The surface this binder covers, on a transglutaminase superfamily protein from Gammaproteobacteria, is a patch of aromatic side chains bordered by loops and by a helix rich in lysine.

The target's sequence is: MNNFARIRCGFSSPEAVSQYMQDNLKYATKEQKQASKIYGCWWKTPEETYCDGFGFCYDLASFALECLLCSNLAHANILFVAWGDWGKDSNAGHFVCTYRIDSFYYCIDNGYLKGPYSFDQLLQVTARNRAIHTHRFIESDHIHYHLKYQEMGCFLED

The starting design, a helical minibinder of 90 residues, is: MTIKEMKKELKKLKKRLRKLYKMRGGPNDLFMFFANQAIESIEISIEDLEEGKDIDKELVVKSIKRLKRNIKYKKKRLEKELKKLEEEEQ

This is the structural model for those sequences.
Amino acid sequence: MNNFARIRCGFSSPEAVSQYMQDNLKYATKEQKQASKIYGCWWKTPEETYCDGFGFCYDLASFALECLLCSNLAHANILFVAWGDWGKDSNAGHFVCTYRIDSFYYCIDNGYLKGPYSFDQLLQVTARNRAIHTHRFIESDHIHYHLKYQEMGCFLED
Amino acid sequence: MTIKEMKKELKKLKKRLRKLYKMRGGPNDLFMFFANQAIESIEISIEDLEEGKDIDKELVVKSIKRLKRNIKYKKKRLEKELKKLEEEEQ
Repeated sequence: MNNFARIRCGFSSPEAVSQYMQDNLKYATKEQKQASKIYGCWWKTPEETYCDGFGFCYDLASFALECLLCSNLAHANILFVAWGDWGKDSNAGHFVCTYRIDSFYYCIDNGYLKGPYSFDQLLQVTARNRAIHTHRFIESDHIHYHLKYQEMGCFLED
Repeated sequence: MTIKEMKKELKKLKKRLRKLYKMRGGPNDLFMFFANQAIESIEISIEDLEEGKDIDKELVVKSIKRLKRNIKYKKKRLEKELKKLEEEEQ
């Protein structure tokens, strides 16, 4: 069992996952964005994020998701929220890992645990209080690595 | 491919993406997010090349070609789906 396999299944709480991410992962810098995106867009696996020590919002959301699922801490999903007008200059969207306890939503947002929220509050926080265009839950399942191949259309293996 | 050619090609791809987004049954916002992320990354890389920074020009060209392929492929799929939808509306 490699170090990532041990770490991802050994968390005691969502708070521990959040603290690990804050201590060990960083949001990608401008330079890292360039280096990791030259081949176009792609969504890193949780192991790739672990090894790199950085990621974008969707990489960090996937890492949090893997940790919550493997450690059996929550029934979690990824939430994508988009805002603005894609027909103009909007490049705006954000990904968080989210889970629910009773009627309250929580999220791990770039490694920071937030909540409790109503669903509407979760959307607003995720969108940074911007005018939401749409949202989509991405189911936590064993095929989330294929998401970047099938749903995104811009990551293709040859 | 020269830097000038890269800019011209990227400008063309941005127009195609905007047109694709506006078509009936156009791509969902998830596709648009990652396509725009790729565009931003390529723009930054072209600017860095213009400034003489040491980045691999060939990788930037590959990124442009991959984006072009992804947009073309998505357009073909969406056109096929639109034809099917229009046939069902009869």

Every structure and binding outcome here is computed rather than measured. Edits always refer to the binder, and each variant is compared with the working design, the best one so far.

Do D29E and L59T make the association less stable? The binder's Asp29, in helix 2, hydrogen-bonds to target Trp86 and His133, while its Leu59, in helix 3, rests on target Tyr39. No, the predicted association becomes more stable, and both edits enter the working design. Glu29 keeps the bond to His133 and lies against target Trp86, His133 and Thr134, whereas Thr59 has no lasting partner. The binder shifts, and its Gln37 gains a hydrogen bond to target Tyr58. Glutamate's extra reach may help, though the edits are not tested separately.

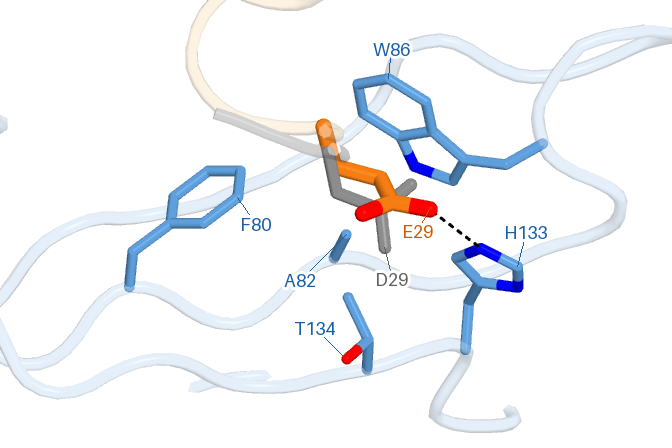
D29E beside target Trp86, His133 and Thr134, with the old side chain gray, the new one orange and target residues blue. Here and below, any dashes link polar atoms that lie close in one sampled model; only those that persist from model to model count as bonds in the text.

How would E29D, Q37K and A38S, all in helix 2, change engagement with the target? Binder Glu29 and Gln37 bond to target His133 and Tyr58 respectively, and Ala38 has no steady contact. Predicted engagement weakens, so the working design stands. Asp29 trades His133 for a salt bridge with target Arg136, Ser38 finds no partner, and Lys37 sits near target Lys33. Lost hydrogen bonds and repulsion between the lysines could both contribute.

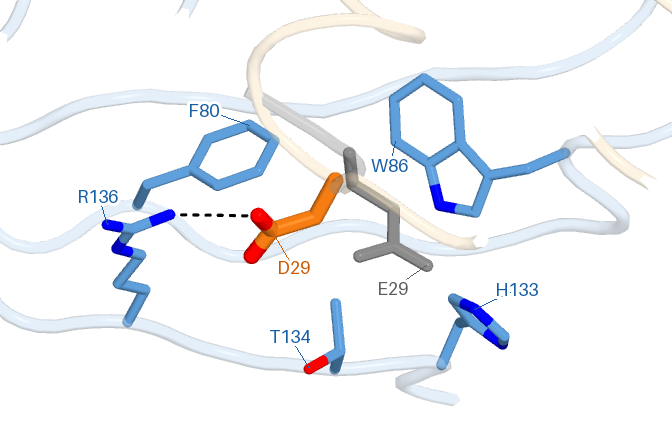
E29D with target Phe80, Trp86, His133, Thr134 and Arg136.

How do E29D and A38S alter recognition when joined by S45T instead? The binder's Ser45, farther along helix 2, only grazes target Gln34 and Tyr39. Modelled recognition worsens, and the variant is dropped. Thr45 hydrogen-bonds to Tyr39 and Ser38 meets target Phe155, but Asp29, though bonded to target Trp86, again lets go of His133. In this setting the shorter acid seems less able to reach that histidine.

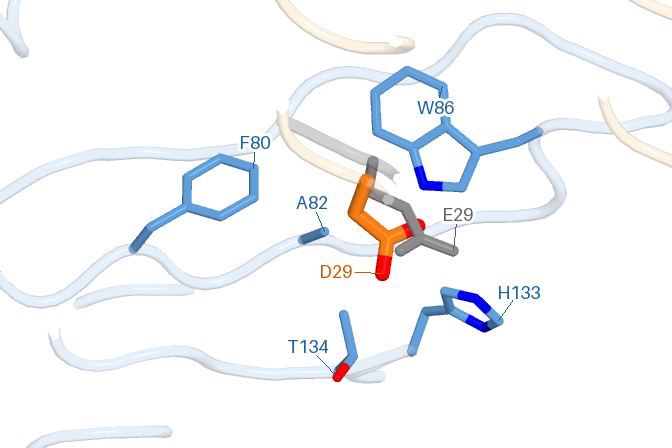
E29D among target Phe80, Ala82, Trp86, His133 and Thr134.

What's the binding outcome of Y21F with E40K? Binder Tyr21, in helix 1, lies on target Trp86 and Gly87 and hydrogen-bonds to His133, while binder Glu40, in helix 2, forms a salt bridge with target Lys33. A reduction is predicted, and neither edit is kept. Phe21 still touches Trp86 but has no hydroxyl for His133, and Lys40 hardly meets Lys33. Each edit removes a polar link, so either could be responsible.

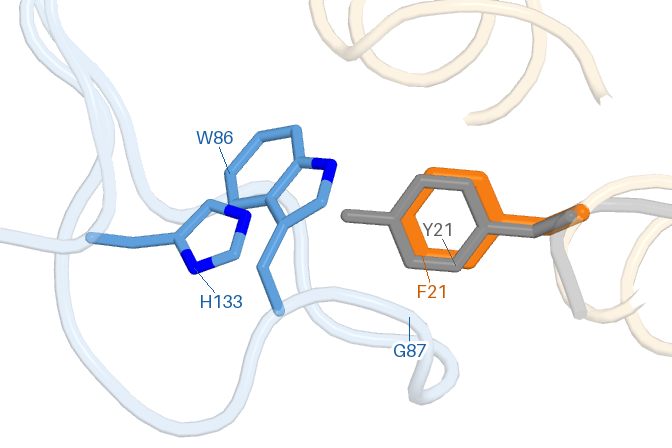
Y21F beside target Trp86, Gly87 and His133.

Do R18H, Y21M and M32E destabilise the complex? Alongside Tyr21, the binder's Arg18 brushes target Gly87 and Lys88, and its Met32, in helix 2, leans on target Trp86. Yes, the computed association is less stable, and the edits are discarded. The binder moves, His18 and Met21 hold no steady contact, and Glu32 stays against Trp86. Losing the tyrosine ring and placing a charge by the indole probably loosen the hold on this target loop.

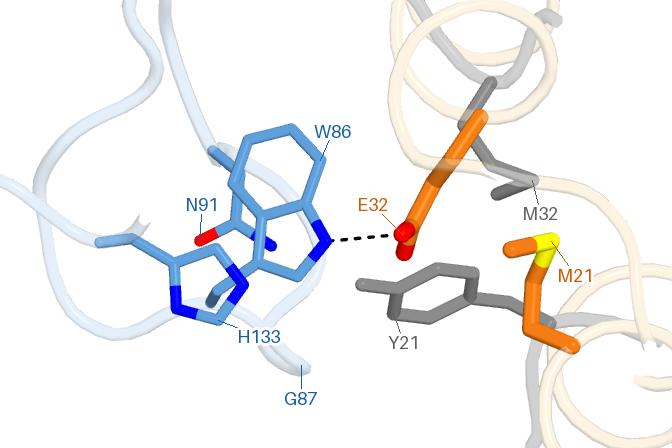
Y21M and M32E with target Trp86, Gly87, Asn91 and His133.

What would F33H and I44N do to engagement? In binder helix 2, Phe33 nestles among target Tyr58, Phe80, Gly93 and Phe95, and Ile44 lies along target Lys30 and Gln34. Predicted engagement weakens greatly, so both are set aside. In a shifted pose, His33 keeps its other neighbours but loses Tyr58, and Asn44 only skims Gln34. Both sites appear to prefer nonpolar side chains, which cost less to remove from water.

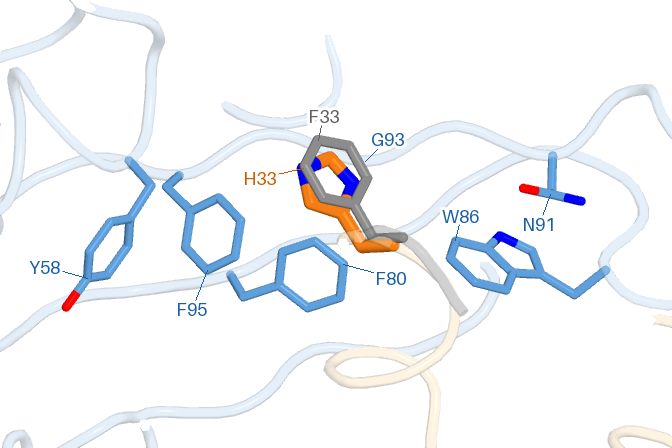
F33H among target Tyr58, Phe80, Gly93 and Phe95.

How do E47Y, in helix 2, and K74R, in helix 3, affect recognition? Neither original residue touches the target consistently. Predicted recognition is essentially unchanged, and the working design stays. Tyr47 remains unengaged, while Arg74 forms a salt bridge with target Glu157 and binder Gln37 loses its bond to target Tyr58. Gains and losses may cancel, or the new ion pair may be worth little.

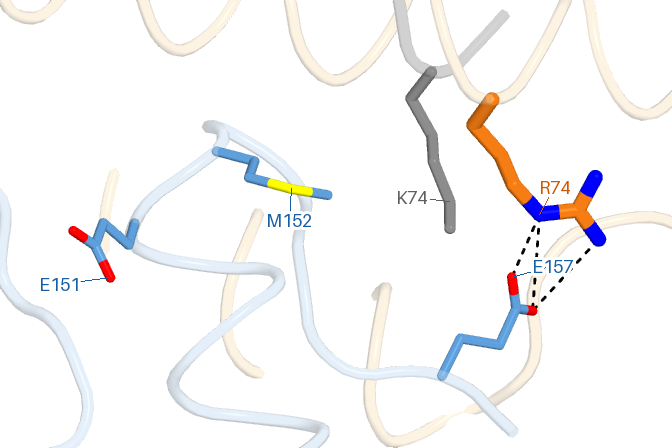
K74R near target Glu151, Met152 and Glu157.

What comes of R69K and N70E in helix 3? Binder Arg69 has no regular partner, but Asn70 touches target Cys154 and Phe155 and hydrogen-bonds to the latter's backbone. No meaningful shift in binding is predicted, and neither edit is adopted. Lys69 stays free, and as the binder resettles, Glu70 lies against target Phe155 and Leu156 without that bond, which therefore looks dispensable.

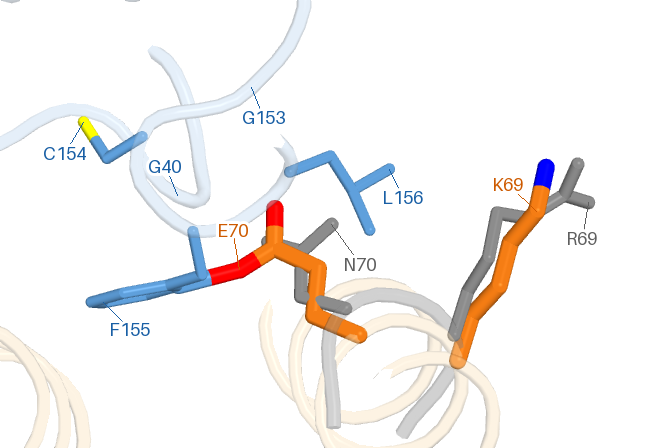
N70E and R69K with target Cys154, Phe155 and Leu156.

Do Y21A, E40D and D48E make the association less stable? Binder Tyr21 holds target Trp86, Gly87 and His133, Glu40 pairs with target Lys33, and Asp48, in helix 2, hydrogen-bonds to target Gln34. Yes, it is predicted to be much less stable, and the variant is dropped. The new side chains merely graze Trp86, Lys33 and Gln34 respectively, the pose changes, and binder Glu29 loses its bond to His133. Weakening several separate anchors together probably explains the size of the loss.

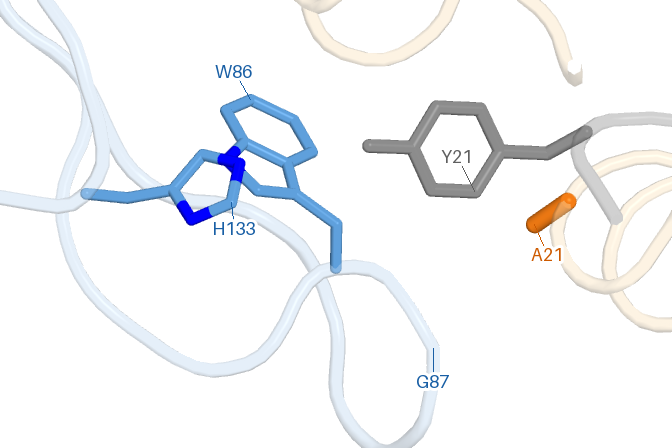
Y21A beside target Trp86, Gly87 and His133.

How would F31H, Q37H and S41D change engagement? In binder helix 2, Phe31 touches target Cys154, Gln37 bonds to target Tyr58, and Ser41 sits against target Lys33 and Tyr39. Modelled engagement falls sharply, and none is retained. The binder shifts, leaving His31 and Asp41 with glancing contacts and His37 against Tyr58 without a hydrogen bond. That bond also vanishes with E47Y and K74R at no clear cost, so poorer packing at 31 and 41 is a plausible contributor.

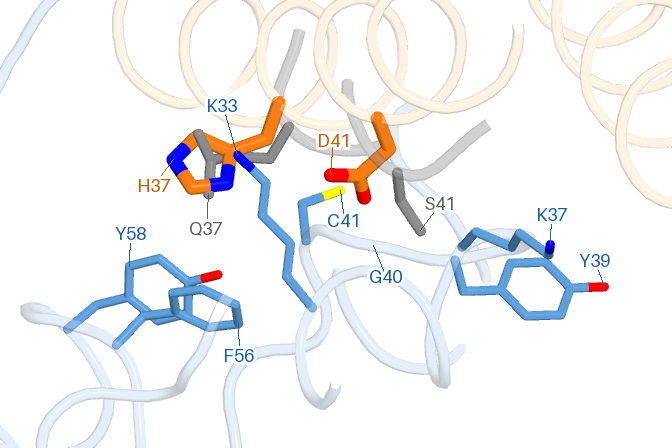
Q37H and S41D with target Lys33, Lys37, Tyr39 and Tyr58.

How do A35Q and E47D alter the way the binder recognises the target? Both old residues sit in helix 2 without a steady partner. Computed recognition is about the same, so the working design is unchanged. The pose adjusts, Gln35 just reaches target Glu151, and Asp47 holds nothing. These positions seem tolerant because they contribute little here.

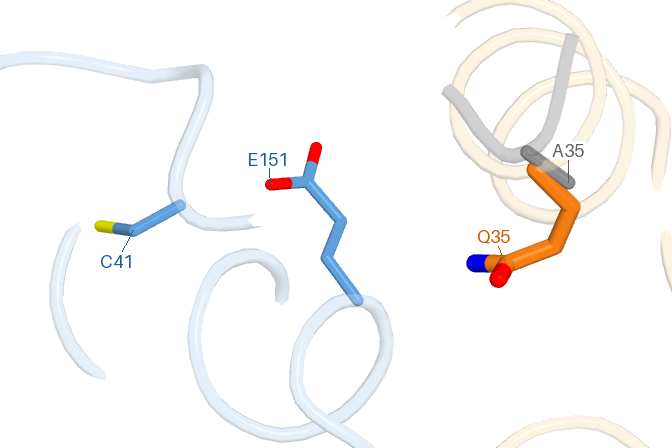
A35Q near target Cys41 and Glu151.

What's the binding outcome of E29D with R77E? Binder Glu29 contacts target Trp86, His133 and Thr134, while Arg77, in helix 3, scarcely reaches target Met152. A large reduction is predicted, and the pair is rejected. The binder moves, Glu77 is unengaged, and Asp29 rests on target Phe80 and Thr134 with no bond to His133. Every return to aspartate loses that bond and fares worse, which suggests length matters, although other edits always accompany it.

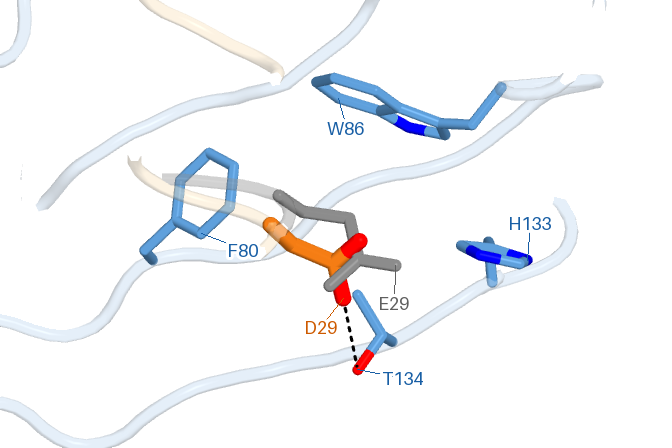
E29D beside target Phe80, Trp86, His133 and Thr134.

Do L30W, I44Q and R77M loosen the association? Binder Leu30, in helix 2, fits against target Phe80, Phe95 and Ile138, Ile44 lies on target Lys30 and Gln34, and Arg77 brushes target Met152. Yes, predicted stability drops steeply, and the edits are left behind. Trp30 keeps the same neighbours in an altered pose, Gln44 hardly touches Gln34, and Met77 has no partner. The indole may be too bulky, and isoleucine's packing at 44 is again lost.

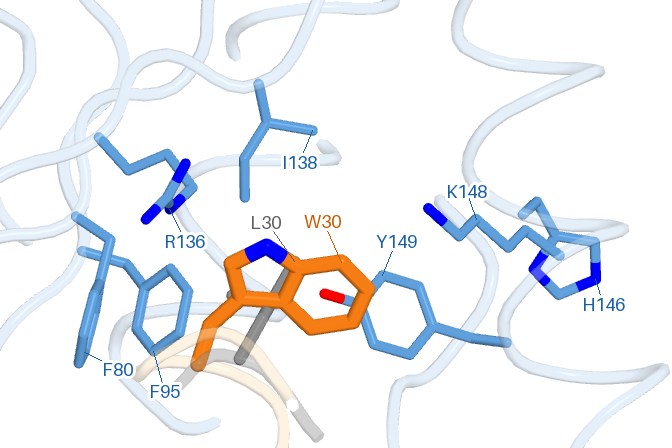
L30W among target Phe80, Phe95, Arg136 and Ile138.

How would K19R, A38L and D48F change engagement? The binder's Lys19, in helix 1, and Ala38 make no steady contact, and its Asp48 hydrogen-bonds to target Gln34. Predicted engagement strengthens greatly, and all three edits join the working design. Leu38 reaches target Lys37, Trp42 and Phe155, while Phe48 lies across target Lys30, Glu31 and Gln34. Arg19 stays free, but binder Lys22 now bonds to the backbone of target Gly87. The added packing probably drives the gain, since even charged residues offer nonpolar stems, though no edit is isolated.

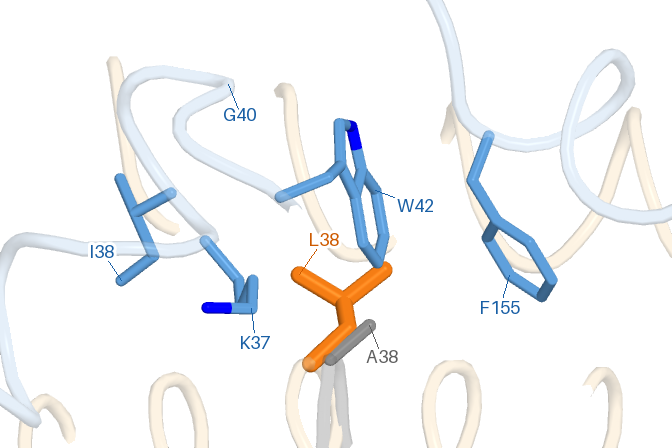
A38L with target Lys37, Ile38, Trp42 and Phe155.

What do R18N and F34H do to recognition? Binder Arg18 now rests on target Gly87 and Lys88, and Phe34, in helix 2, is surrounded by target Trp42, Trp43, Tyr58, Phe95 and Tyr149. Predicted recognition worsens, and neither is kept. Asn18 still touches Gly87 and bonds to the Lys88 backbone, but His34 retains only Trp42 and Tyr58. A smaller, polar ring likely fills this aromatic pocket less well.

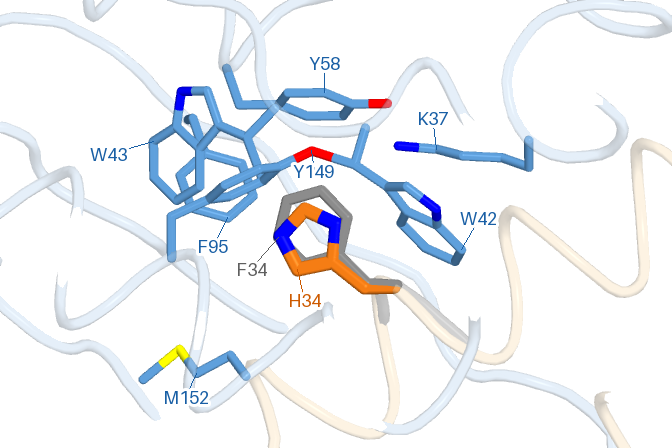
F34H among target Trp42, Trp43, Tyr58, Phe95 and Tyr149.

What follows for binding from F34W and Q37L? Binder Phe34 occupies that same pocket, and Gln37 touches target Lys37 and bonds to target Tyr58. A large reduction is computed, so the working design stands. Trp34 exchanges target Phe95 and Tyr149 for Lys148 and Met152, Leu37 keeps its neighbours without the hydrogen bond, and binder Leu30 loses target Ile138. The larger ring may disturb nearby packing, but its share cannot be separated from the leucine's.

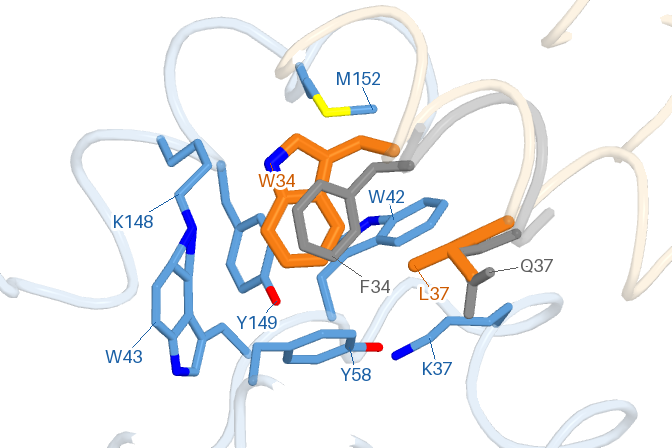
F34W and Q37L with target Lys37, Trp42, Trp43, Tyr58, Lys148 and Met152.

Do K22R, L30Q and L38N make the complex less stable? Binder Lys22, in helix 1, bonds to target Gly87, Leu30 meets target Phe80, Phe95, Arg136 and Ile138, and Leu38 meets target Lys37, Trp42 and Phe155. Yes, modelled stability declines, and the variant is discarded. Arg22 disengages, Gln30 gains target Met152 but loses Phe95 and Arg136, and Asn38 swaps its packing for a bond to the backbone of target Ile38. Amides seem poor substitutes for leucine against these rings.

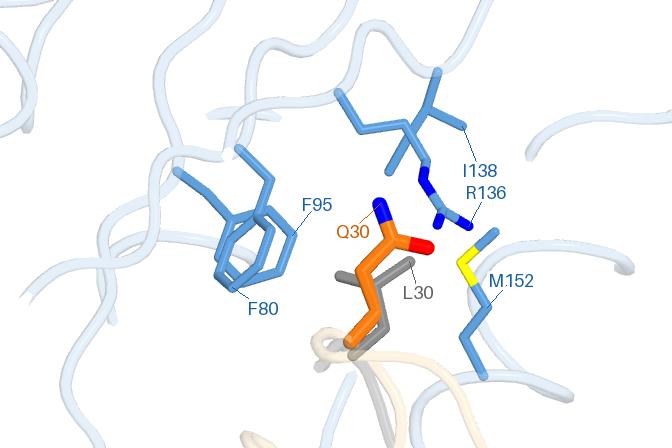
L30Q with target Phe80, Phe95, Arg136, Ile138 and Met152.

How would N28S, S41A and F48D change engagement? Asn28, in a binder loop, rests on target Arg136, Ser41 bonds to the backbone of target Lys33 and touches Ile38, and Phe48 covers target Lys30, Glu31 and Gln34. Engagement is predicted to weaken, and none is carried forward. Ser28 only skims Arg136, Ala41 touches target Lys37 and Ile38 without a hydrogen bond, and Asp48 bonds to Gln34. That bond probably cannot repay the loss of the ring's broad contact and the serine's hydroxyl.

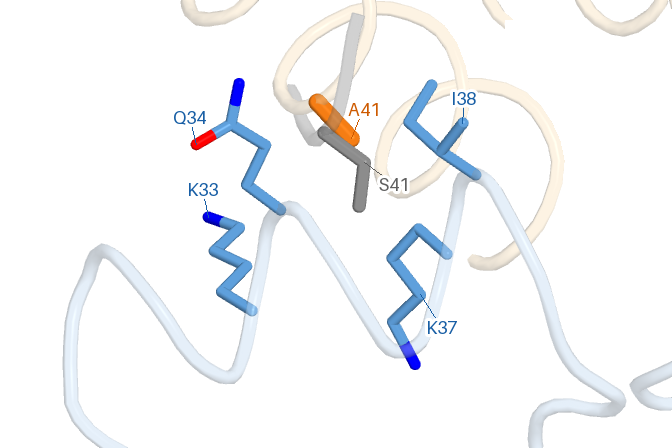
S41A beside target Lys33, Gln34, Lys37 and Ile38.

The best design overall carries K19R, D29E, A38L, D48F and L59T. It is predicted to bind far better than the start, with a confidently modelled interface.

Its sequence is: MTIKEMKKELKKLKKRLRRLYKMRGGPNELFMFFANQLIESIEISIEFLEEGKDIDKETVVKSIKRLKRNIKYKKKRLEKELKKLEEEEQ

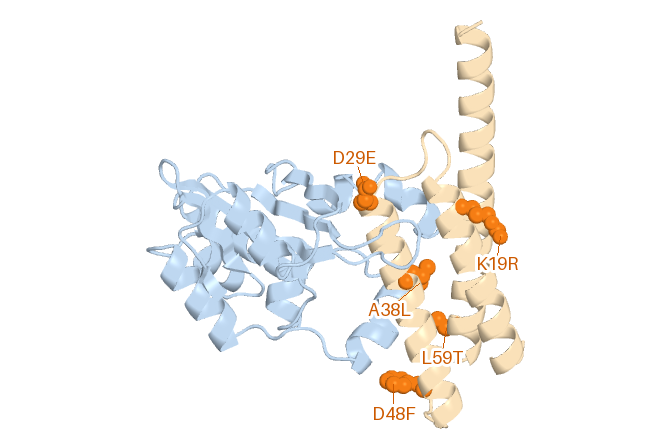
The whole final complex, with the target pale blue, the binder pale orange and side chains that differ from the start as orange spheres.

What, then, does this target want? The predictions favor a helix 2 that presents Leu30, Phe33, Phe34 and Leu38 to the target's aromatic patch, and Ile44 and Phe48 to the target helix around Lys30 and Gln34. Around that nonpolar face they favor polar groups with enough reach: binder Tyr21 and Glu29 for target His133, binder Glu40 and Ser41 for the side chain and backbone of target Lys33, and, less decisively, binder Gln37 for target Tyr58. Binder positions 35, 47, 69, 70 and 74 tolerate the changes tried. With the caution that the edits always come in groups, the predictions argue against polar replacements on the nonpolar face, tryptophan at 30 or 34, shorter acids at 29 or 40, giving up the tyrosine at 21, and positive charge beside target Lys33.